# Side-chain substitutions in a minibinder against the flagellar chaperone FliS

## The target and its site

The target is FliS from Clostridia, a secretion chaperone that binds flagellin before its export. The site is a largely helical surface on which hydrophobic side chains are bordered by glutamates and other polar residues.

Target sequence: MGPHVNAYKKNQINTTSNENLVLMLYDGARKFINRGVKSIREGDIEEANNSLLRAQNIISELMAGINFEAGEIARQLYTLYEYMYFKLVQANIKKDPHDCEEVLAMVEELRTVWVQASKSRYAPVENKTEKNLKIS

Starting minibinder, 82 residues: MSERERRFEAFLRVLLRNLAFAIPRADGGSDDPEDFEEALEEAFDILLEHKEDWAKQGGLSEDEVEEALDDAYEAVKRERRR

Here is the predicted structure of the unmutated complex.
């Protein structure tokens, strides 16, 4: 399933439990970025490439899952994900663990605030359930 | 401040800080502190201009959204200058 297919599947992520999917994607990104950094430092270029490509794909899934009906804040989040994606591509080309660590820090911060939002008994604001519950 | 408003502020703080960091670095790789502050101000202005969109969806008043955004912006500025 390629990125173009995801772009054509309207709201695929929005029709599932977006809360759980987003957290799984952040956890996956953390895992593969960390594995990429370790592999770069150990000189295992093949594993570094494989790990960072998986991380790039995960960021792409986060981008595809953005609900733009949330307005400008969603567009700004998309812009940040674009930067993260680009930075991982560059890090993979250069085999630069510092570029990886930069993106990892962003993933960690985003995950932290997303976890806080999901601990609401009423689900995060950006999934279909959250937007209705917060109004009441 | 409500828990909903507090969570929104925390999210905005992370978003603004990372946008301010990322934008000048994507656009030529600048690490200049002035470029960080310019990007932060631009991102803040854009989000403030559209506060009513989030108020409708987030269950916050426009005043609450603006308050959260202002607090996040000031927090990012203080962190950067430290």

Binder helix 1 lays F11, V14, L15 and L19 across a hydrophobic patch formed by target I73, L77, L80, L110 and V113. Binder helix 2 sits alongside, against the target stretch from E69 to Q76. Every structure and binding outcome described here comes from computational prediction, and none has been measured. Each variant is made from, and compared with, the working design, meaning the best design up to that point.

## The face of helix 1 and the end of helix 2

A10->F/F11->V is predicted to make binding much weaker. Binder F11 originally rests on target I73 and V113, while binder A10 only grazes target V113 and Q116. The variant cannot be placed reliably on the target. Valine may leave a hydrophobic gap, or the new ring may crowd the edge of the site, but the two effects are not separated.

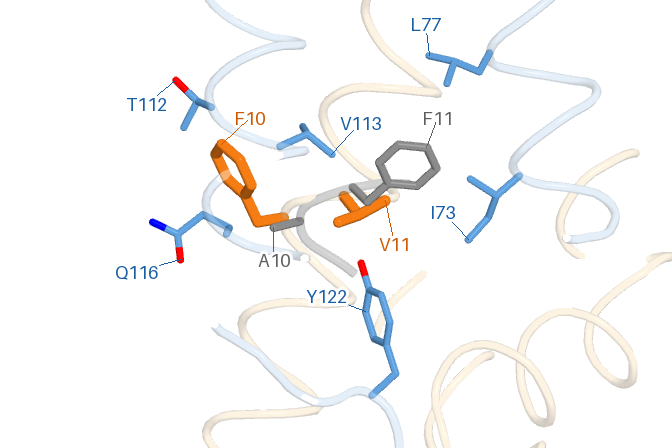
Close-up of A10->F/F11->V, with old side chains in gray, new ones in orange and target residues, including I73, V113 and Q116, in blue. Throughout, dashed lines are the polar contacts of just the one model drawn; only those that persist from model to model count as bonds in the text.

Under L15->F/Q57->F, the modelled interface becomes much weaker. In the working design, binder L15 fits against target I73, Q76 and L77, and binder Q57 touches target A70 and hydrogen-bonds to the backbone of target E69. Phenylalanine adds bulk at both positions and lacks the glutamine amide. Either change could matter, and no dependable complex emerges to distinguish them.

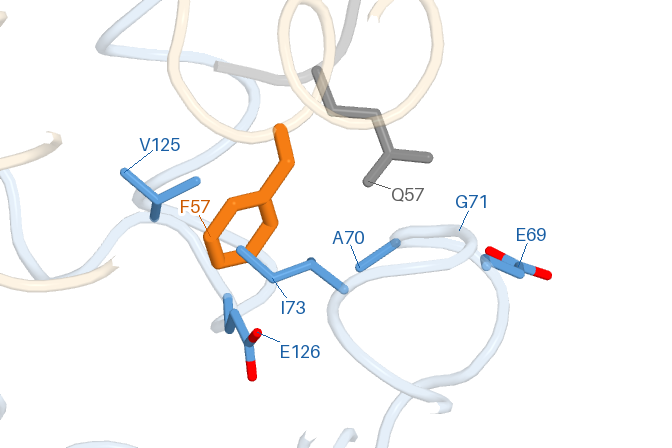
Q57->F near target E69, A70 and I73, with the variant laid onto the earlier design's pose.

The F21->A/Q57->F variant is expected to associate with the target far less readily than the working design. Alanine removes the binder ring that covers target E102 and M106, while position 57 again loses its hydrogen-bonding group. Both helices may therefore lose support, although the variant's placement is uncertain.

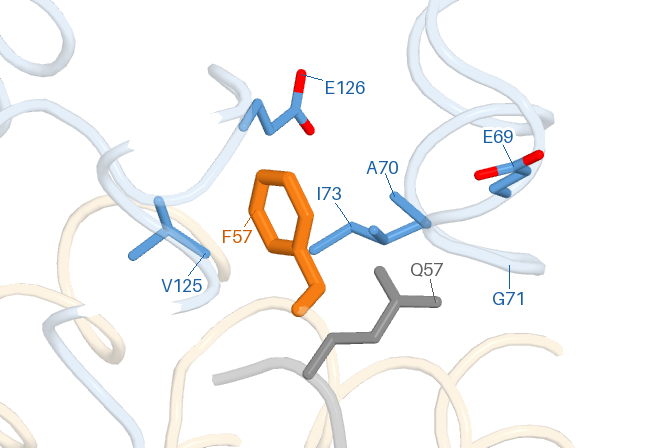
Q57->F beside target E69, A70 and G71, with this variant superimposed on the earlier design's pose.

For K56->A, the predicted direction of binding is sharply downward. Binder K56, in helix 2, has no persistent contact with the target, and the variant has no well-defined binding mode. The contacts do not explain this result.

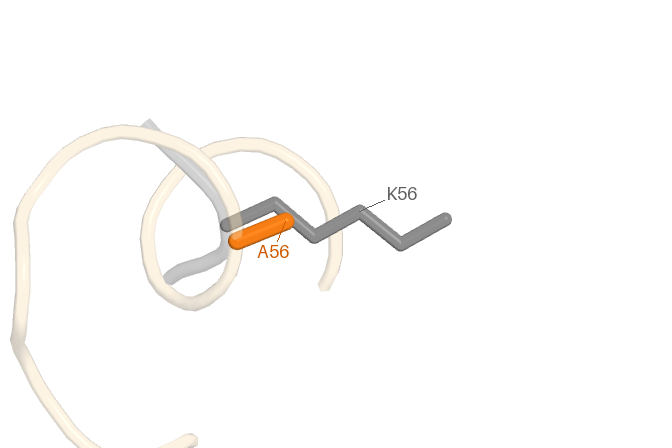
K56->A laid onto the earlier design's pose, with no target residue close enough to be drawn.

## The two ends of helix 1

Next to the working design, the R25->F variant is predicted to bind far worse. Binder R25 lies against target Y83 and forms a salt bridge with target E102, although it is also near the like charge of target K87. The variant yields no trustworthy arrangement. Removing the repulsion apparently does not make up for replacing a flexible, charged side chain with a rigid ring.

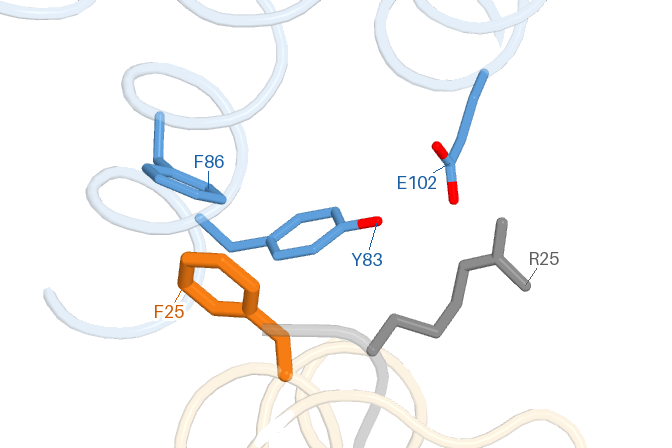
R25->F with target Y83, F86 and E102, the variant overlaid on the earlier design's pose.

R7->Y makes computed binding weaker. Binder R7 leans on target Q116, whereas the tyrosine's contacts cannot be assigned with confidence. A broad aromatic side chain may be hard to accommodate against this part of the target helix.

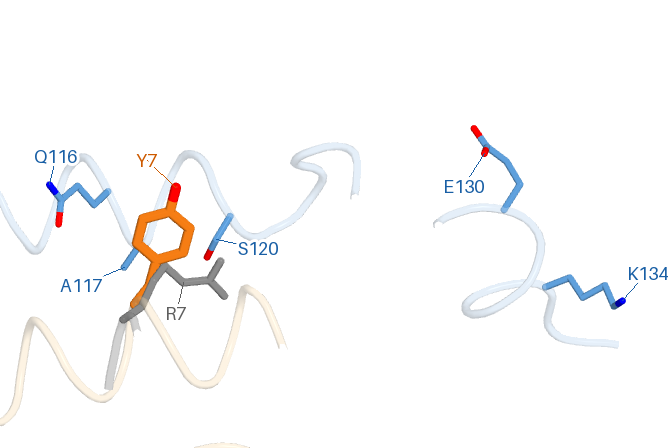
Close-up of R7->Y with target Q116, A117 and S120.

Under F21->A/D35->E, the interface is expected to become much weaker. Binder D35 makes no lasting target contact and the substitution preserves its charge, so the loss of binder F21 from target E102 and M106 is the more obvious suspect. However, neither substitution is tested alone, and the bound geometry is unresolved.

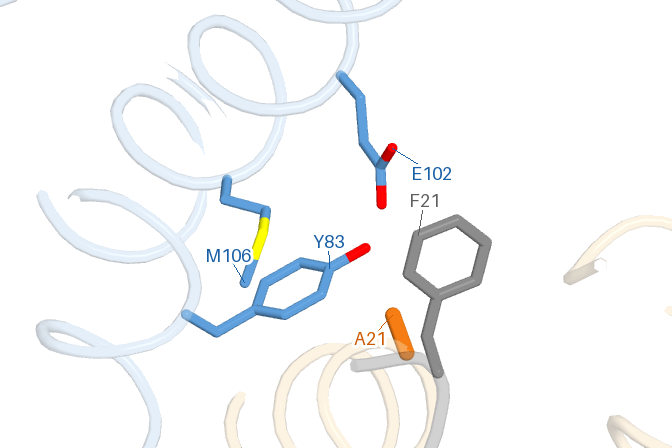
Close-up of F21->A with target Y83, E102 and M106.

The target is predicted to associate far less readily with the A22->M/R25->L variant. Both original binder residues touch target Y83. Methionine needs much more room than alanine, and leucine cannot keep the salt bridge to target E102. With no reliable model of the complex, both explanations remain open.

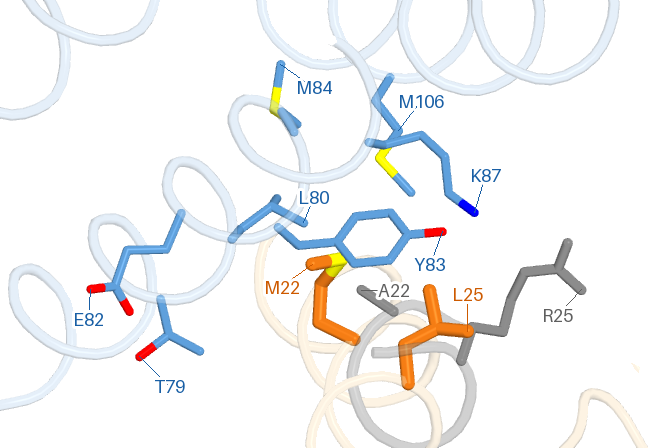
A22->M/R25->L near target L80, Y83 and K87, with the variant laid onto the earlier design's pose.

With A22->V, predicted binding falls steeply. The methyl group of binder A22 sits directly against target Y83, and the valine variant finds no convincing position on the target. A branched side chain may be too wide here, and valine is also less favorable in a helix.

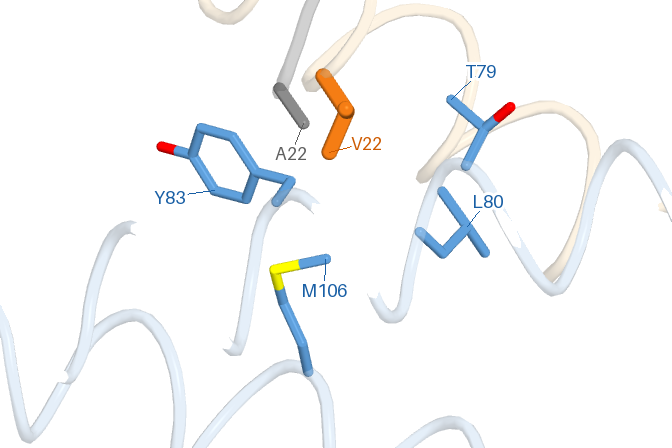
Close-up of A22->V among target T79, L80, Y83 and M106.

## Binder position 57 and the N-terminal turns

Compared with the working design, the Q57->F variant is modelled to bind worse. Instead of meeting target E69 and A70, binder residue 57 now lies against target I73 and R121, with a backbone hydrogen bond to the latter. Meanwhile, binder F8, V14 and L15 lose contact with target I73, L110 and L77, respectively. The new contacts appear to come at the expense of helix 1 packing.

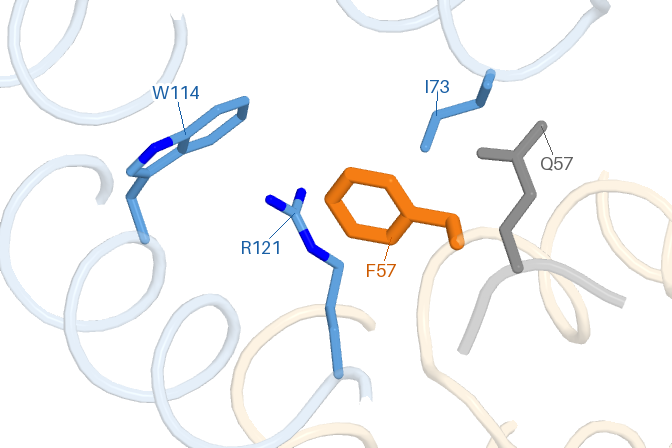
Q57->F with target I73, W114 and R121, the old binder laid onto the new pose.

R4->K/R7->T is predicted to make binding much stronger. Binder R4 has no stable partner, whereas K4 rests on target Y122. Binder T7 keeps the arginine's contact with target Q116, adds target A117 and hydrogen-bonds to target S120. A target loop also joins the hydrophobic interface, its P124 meeting binder F8 and F11 and its V125 meeting binder F11. The short, hydroxyl-bearing threonine may allow a closer approach, but neither substitution can be credited alone. This variant becomes the working design.

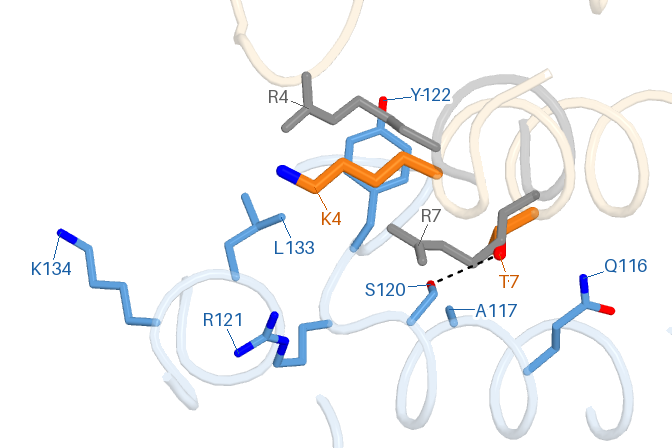
Close-up of R4->K/R7->T with target Q116, A117, S120 and Y122.

## The central patch and its margins

Under R6->M/N18->E, the computed interface becomes much weaker. Binder R6 only brushes target Q116, but binder N18 sits against target L80 and M106 and hydrogen-bonds to target E109. Glutamate would put a negative charge beside that carboxylate, in partly nonpolar surroundings. This is a plausible cause, though the substitutions are not separated and the complex is poorly defined.

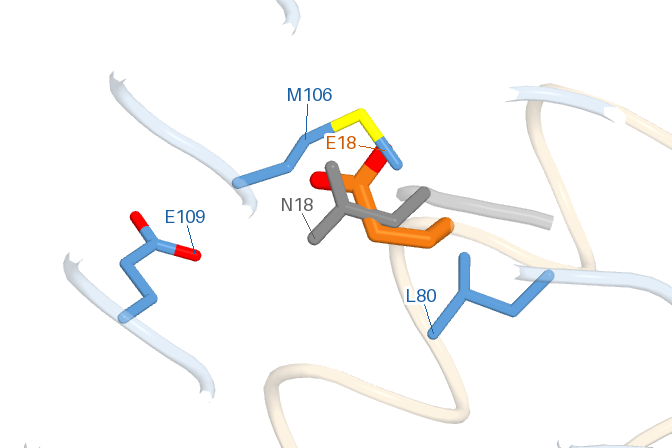
Close-up of N18->E with target L80, M106 and E109.

With Q57->F added to the design carrying K4 and T7, the binder is expected to associate far less readily. In this background, binder Q57 simply touches target A70. Phenylalanine keeps that contact and reaches target N67 and E69, but binder F11 separates from target L77. Again, local gains at position 57 accompany a loss in the central patch, which may matter more.

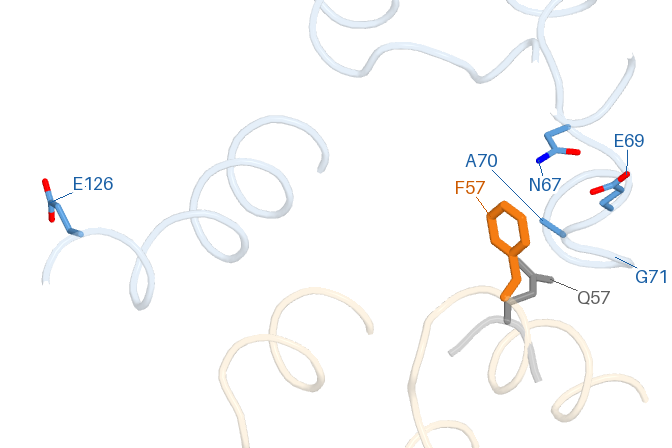
Close-up of Q57->F with target N67, E69 and A70.

For L15->F alone, modelled binding moves strongly downward. Binder L15 nestles against target Q76 and L77, and no credible bound structure is obtained with phenylalanine. Both side chains are hydrophobic, so size or shape is the likely difficulty, consistent with the earlier paired substitution at this position.

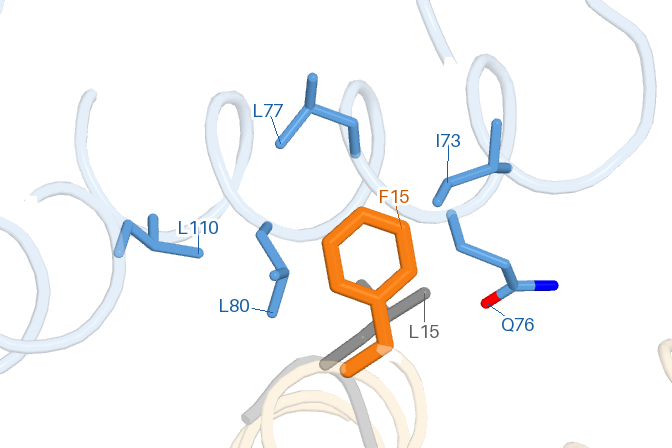
Close-up of L15->F among target I73, Q76, L77 and L80.

Relative to the working design, the F8->V/Q57->H variant is predicted to bind far worse. Binder F8 contacts target I73, Y122 and P124, whereas valine holds none of them. Binder residue 57 shifts from target A70 to P124, and binder F11 loses target I73, L77 and V125. Looser packing around F11 probably contributes, though either substitution could cause it.

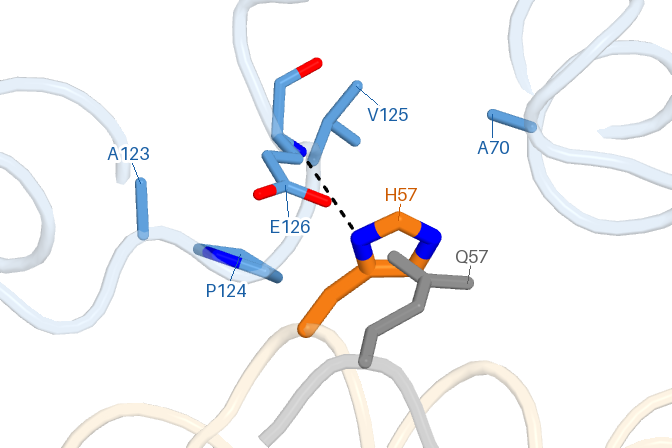
Q57->H near target A70, P124 and V125, with the old binder laid onto the new pose.

A26->Q makes essentially no difference to predicted binding. Binder A26 rests against target Y83, while glutamine only skims target T79 and Y83. This peripheral position may let a longer polar side chain point toward solvent. The substitution is not carried forward.

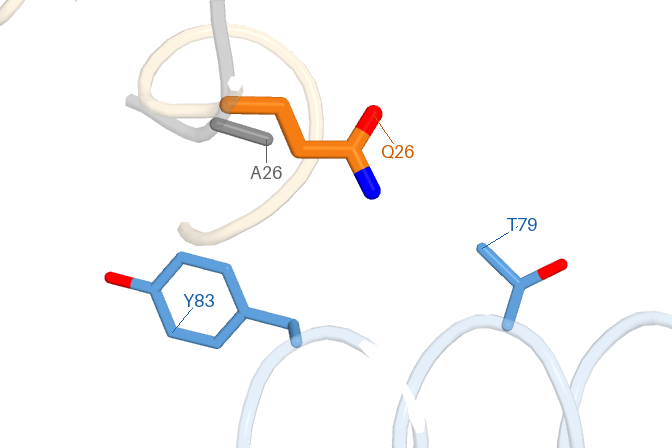
Close-up of A26->Q with target T79 and Y83.

Under L12->M, the interface is expected to weaken. Methionine turns the marginal contact between binder L12 and target I73 into firmer packing, but binder F8 loses target P124 and binder F11 loses target L77. The longer side chain may displace its neighbors in an already crowded region.

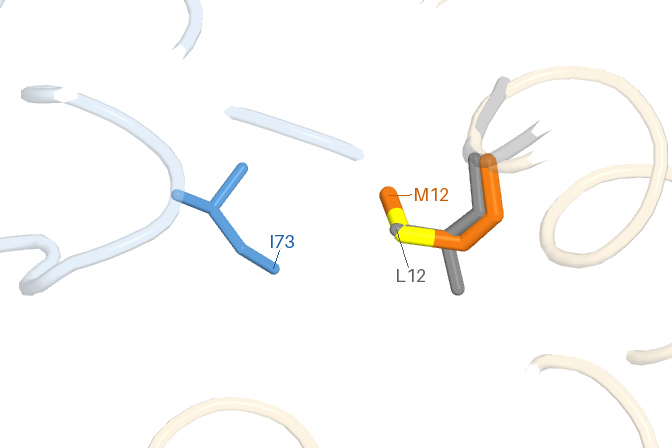
Close-up of L12->M with target I73.

The F8->L variant is predicted to associate with the target more readily than the working design. Leucine keeps the contact with target P124 and gives up those with target I73 and Y122, while binder L12 now settles onto target I73. Leucine may be long enough to reach the loop, unlike valine in the earlier pair, yet compact enough to let its neighbors fit. This variant becomes the working design.

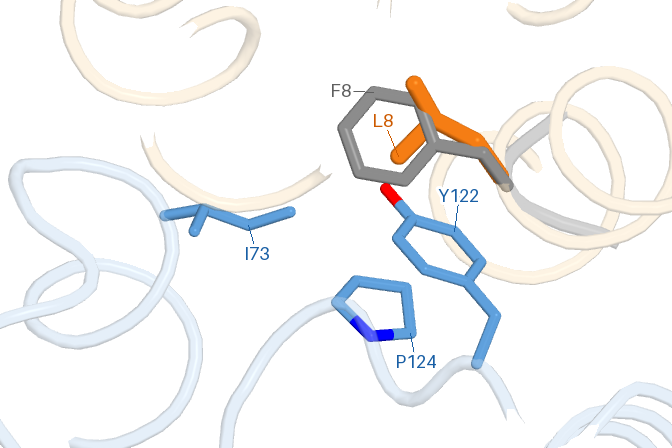
Close-up of F8->L with target I73, Y122 and P124.

With N18->R, computed binding drops sharply. Arginine could in principle pair with target E109, the hydrogen-bond partner of binder N18, but the variant adopts no dependable orientation. Together with the glutamate variant, this suggests that the space beside target L80 and M106 suits a small neutral amide better than a longer side chain of either charge.

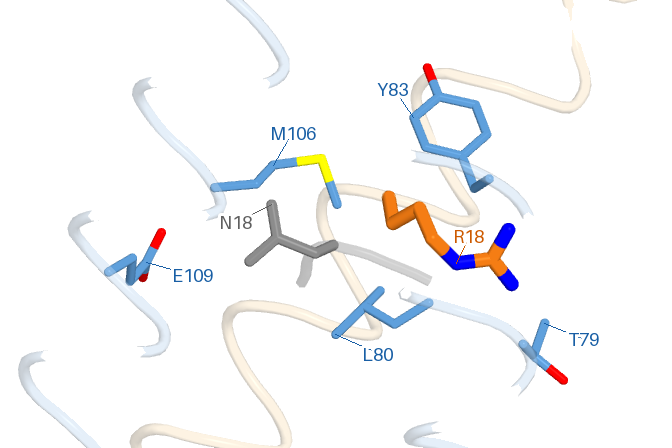
Close-up of N18->R with target L80, Y83, M106 and E109.

## The interface as a whole

The best design overall carries R4->K/R7->T/F8->L. It is predicted to bind much more strongly than the starting design, and its interface is modelled with confidence.

Final sequence: MSEKERTLEAFLRVLLRNLAFAIPRADGGSDDPEDFEEALEEAFDILLEHKEDWAKQGGLSEDEVEEALDDAYEAVKRERRR

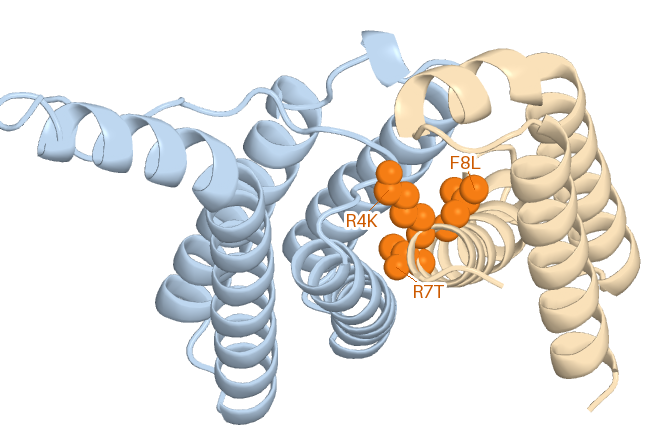
The whole final complex, with the target in pale blue, the binder in pale orange and the side chains that differ from the start as orange spheres.

The predictions favor a closely fitted hydrophobic face on binder helix 1. Binder F11 spans target I73, L77, V113 and W114 and the target loop residues P124 and V125, while aliphatic binder residues V14, L15 and L19 cover the adjoining patch. Leucine is preferred at binder positions 8, 12 and 15. Near the binder's N-terminus, the pairing of K4 with a small, hydrogen-bonding T7 extends the interface to target S120 and Y122.

Farther along, the favored design keeps binder R17 and N18 as polar partners for target E109, an aromatic F21 over target M106, and a small A22 and long, charged R25 against target Y83. The R25 salt bridge is absent from the final model, so it may not be essential. On helix 2, binder I46, L47, H50 and W54 cover target E72 and I73, and binder Q57 offers an amide to the backbone of target E69.

The predictions disfavor aromatic replacements at binder positions 7, 15, 25 and 57, added bulk at 22 and long charged side chains at 18. They also caution against assuming that a residue without target contacts, such as binder K56, is free to change. A new local contact is generally not favored when it comes with looser packing of helix 1 on the central hydrophobic patch.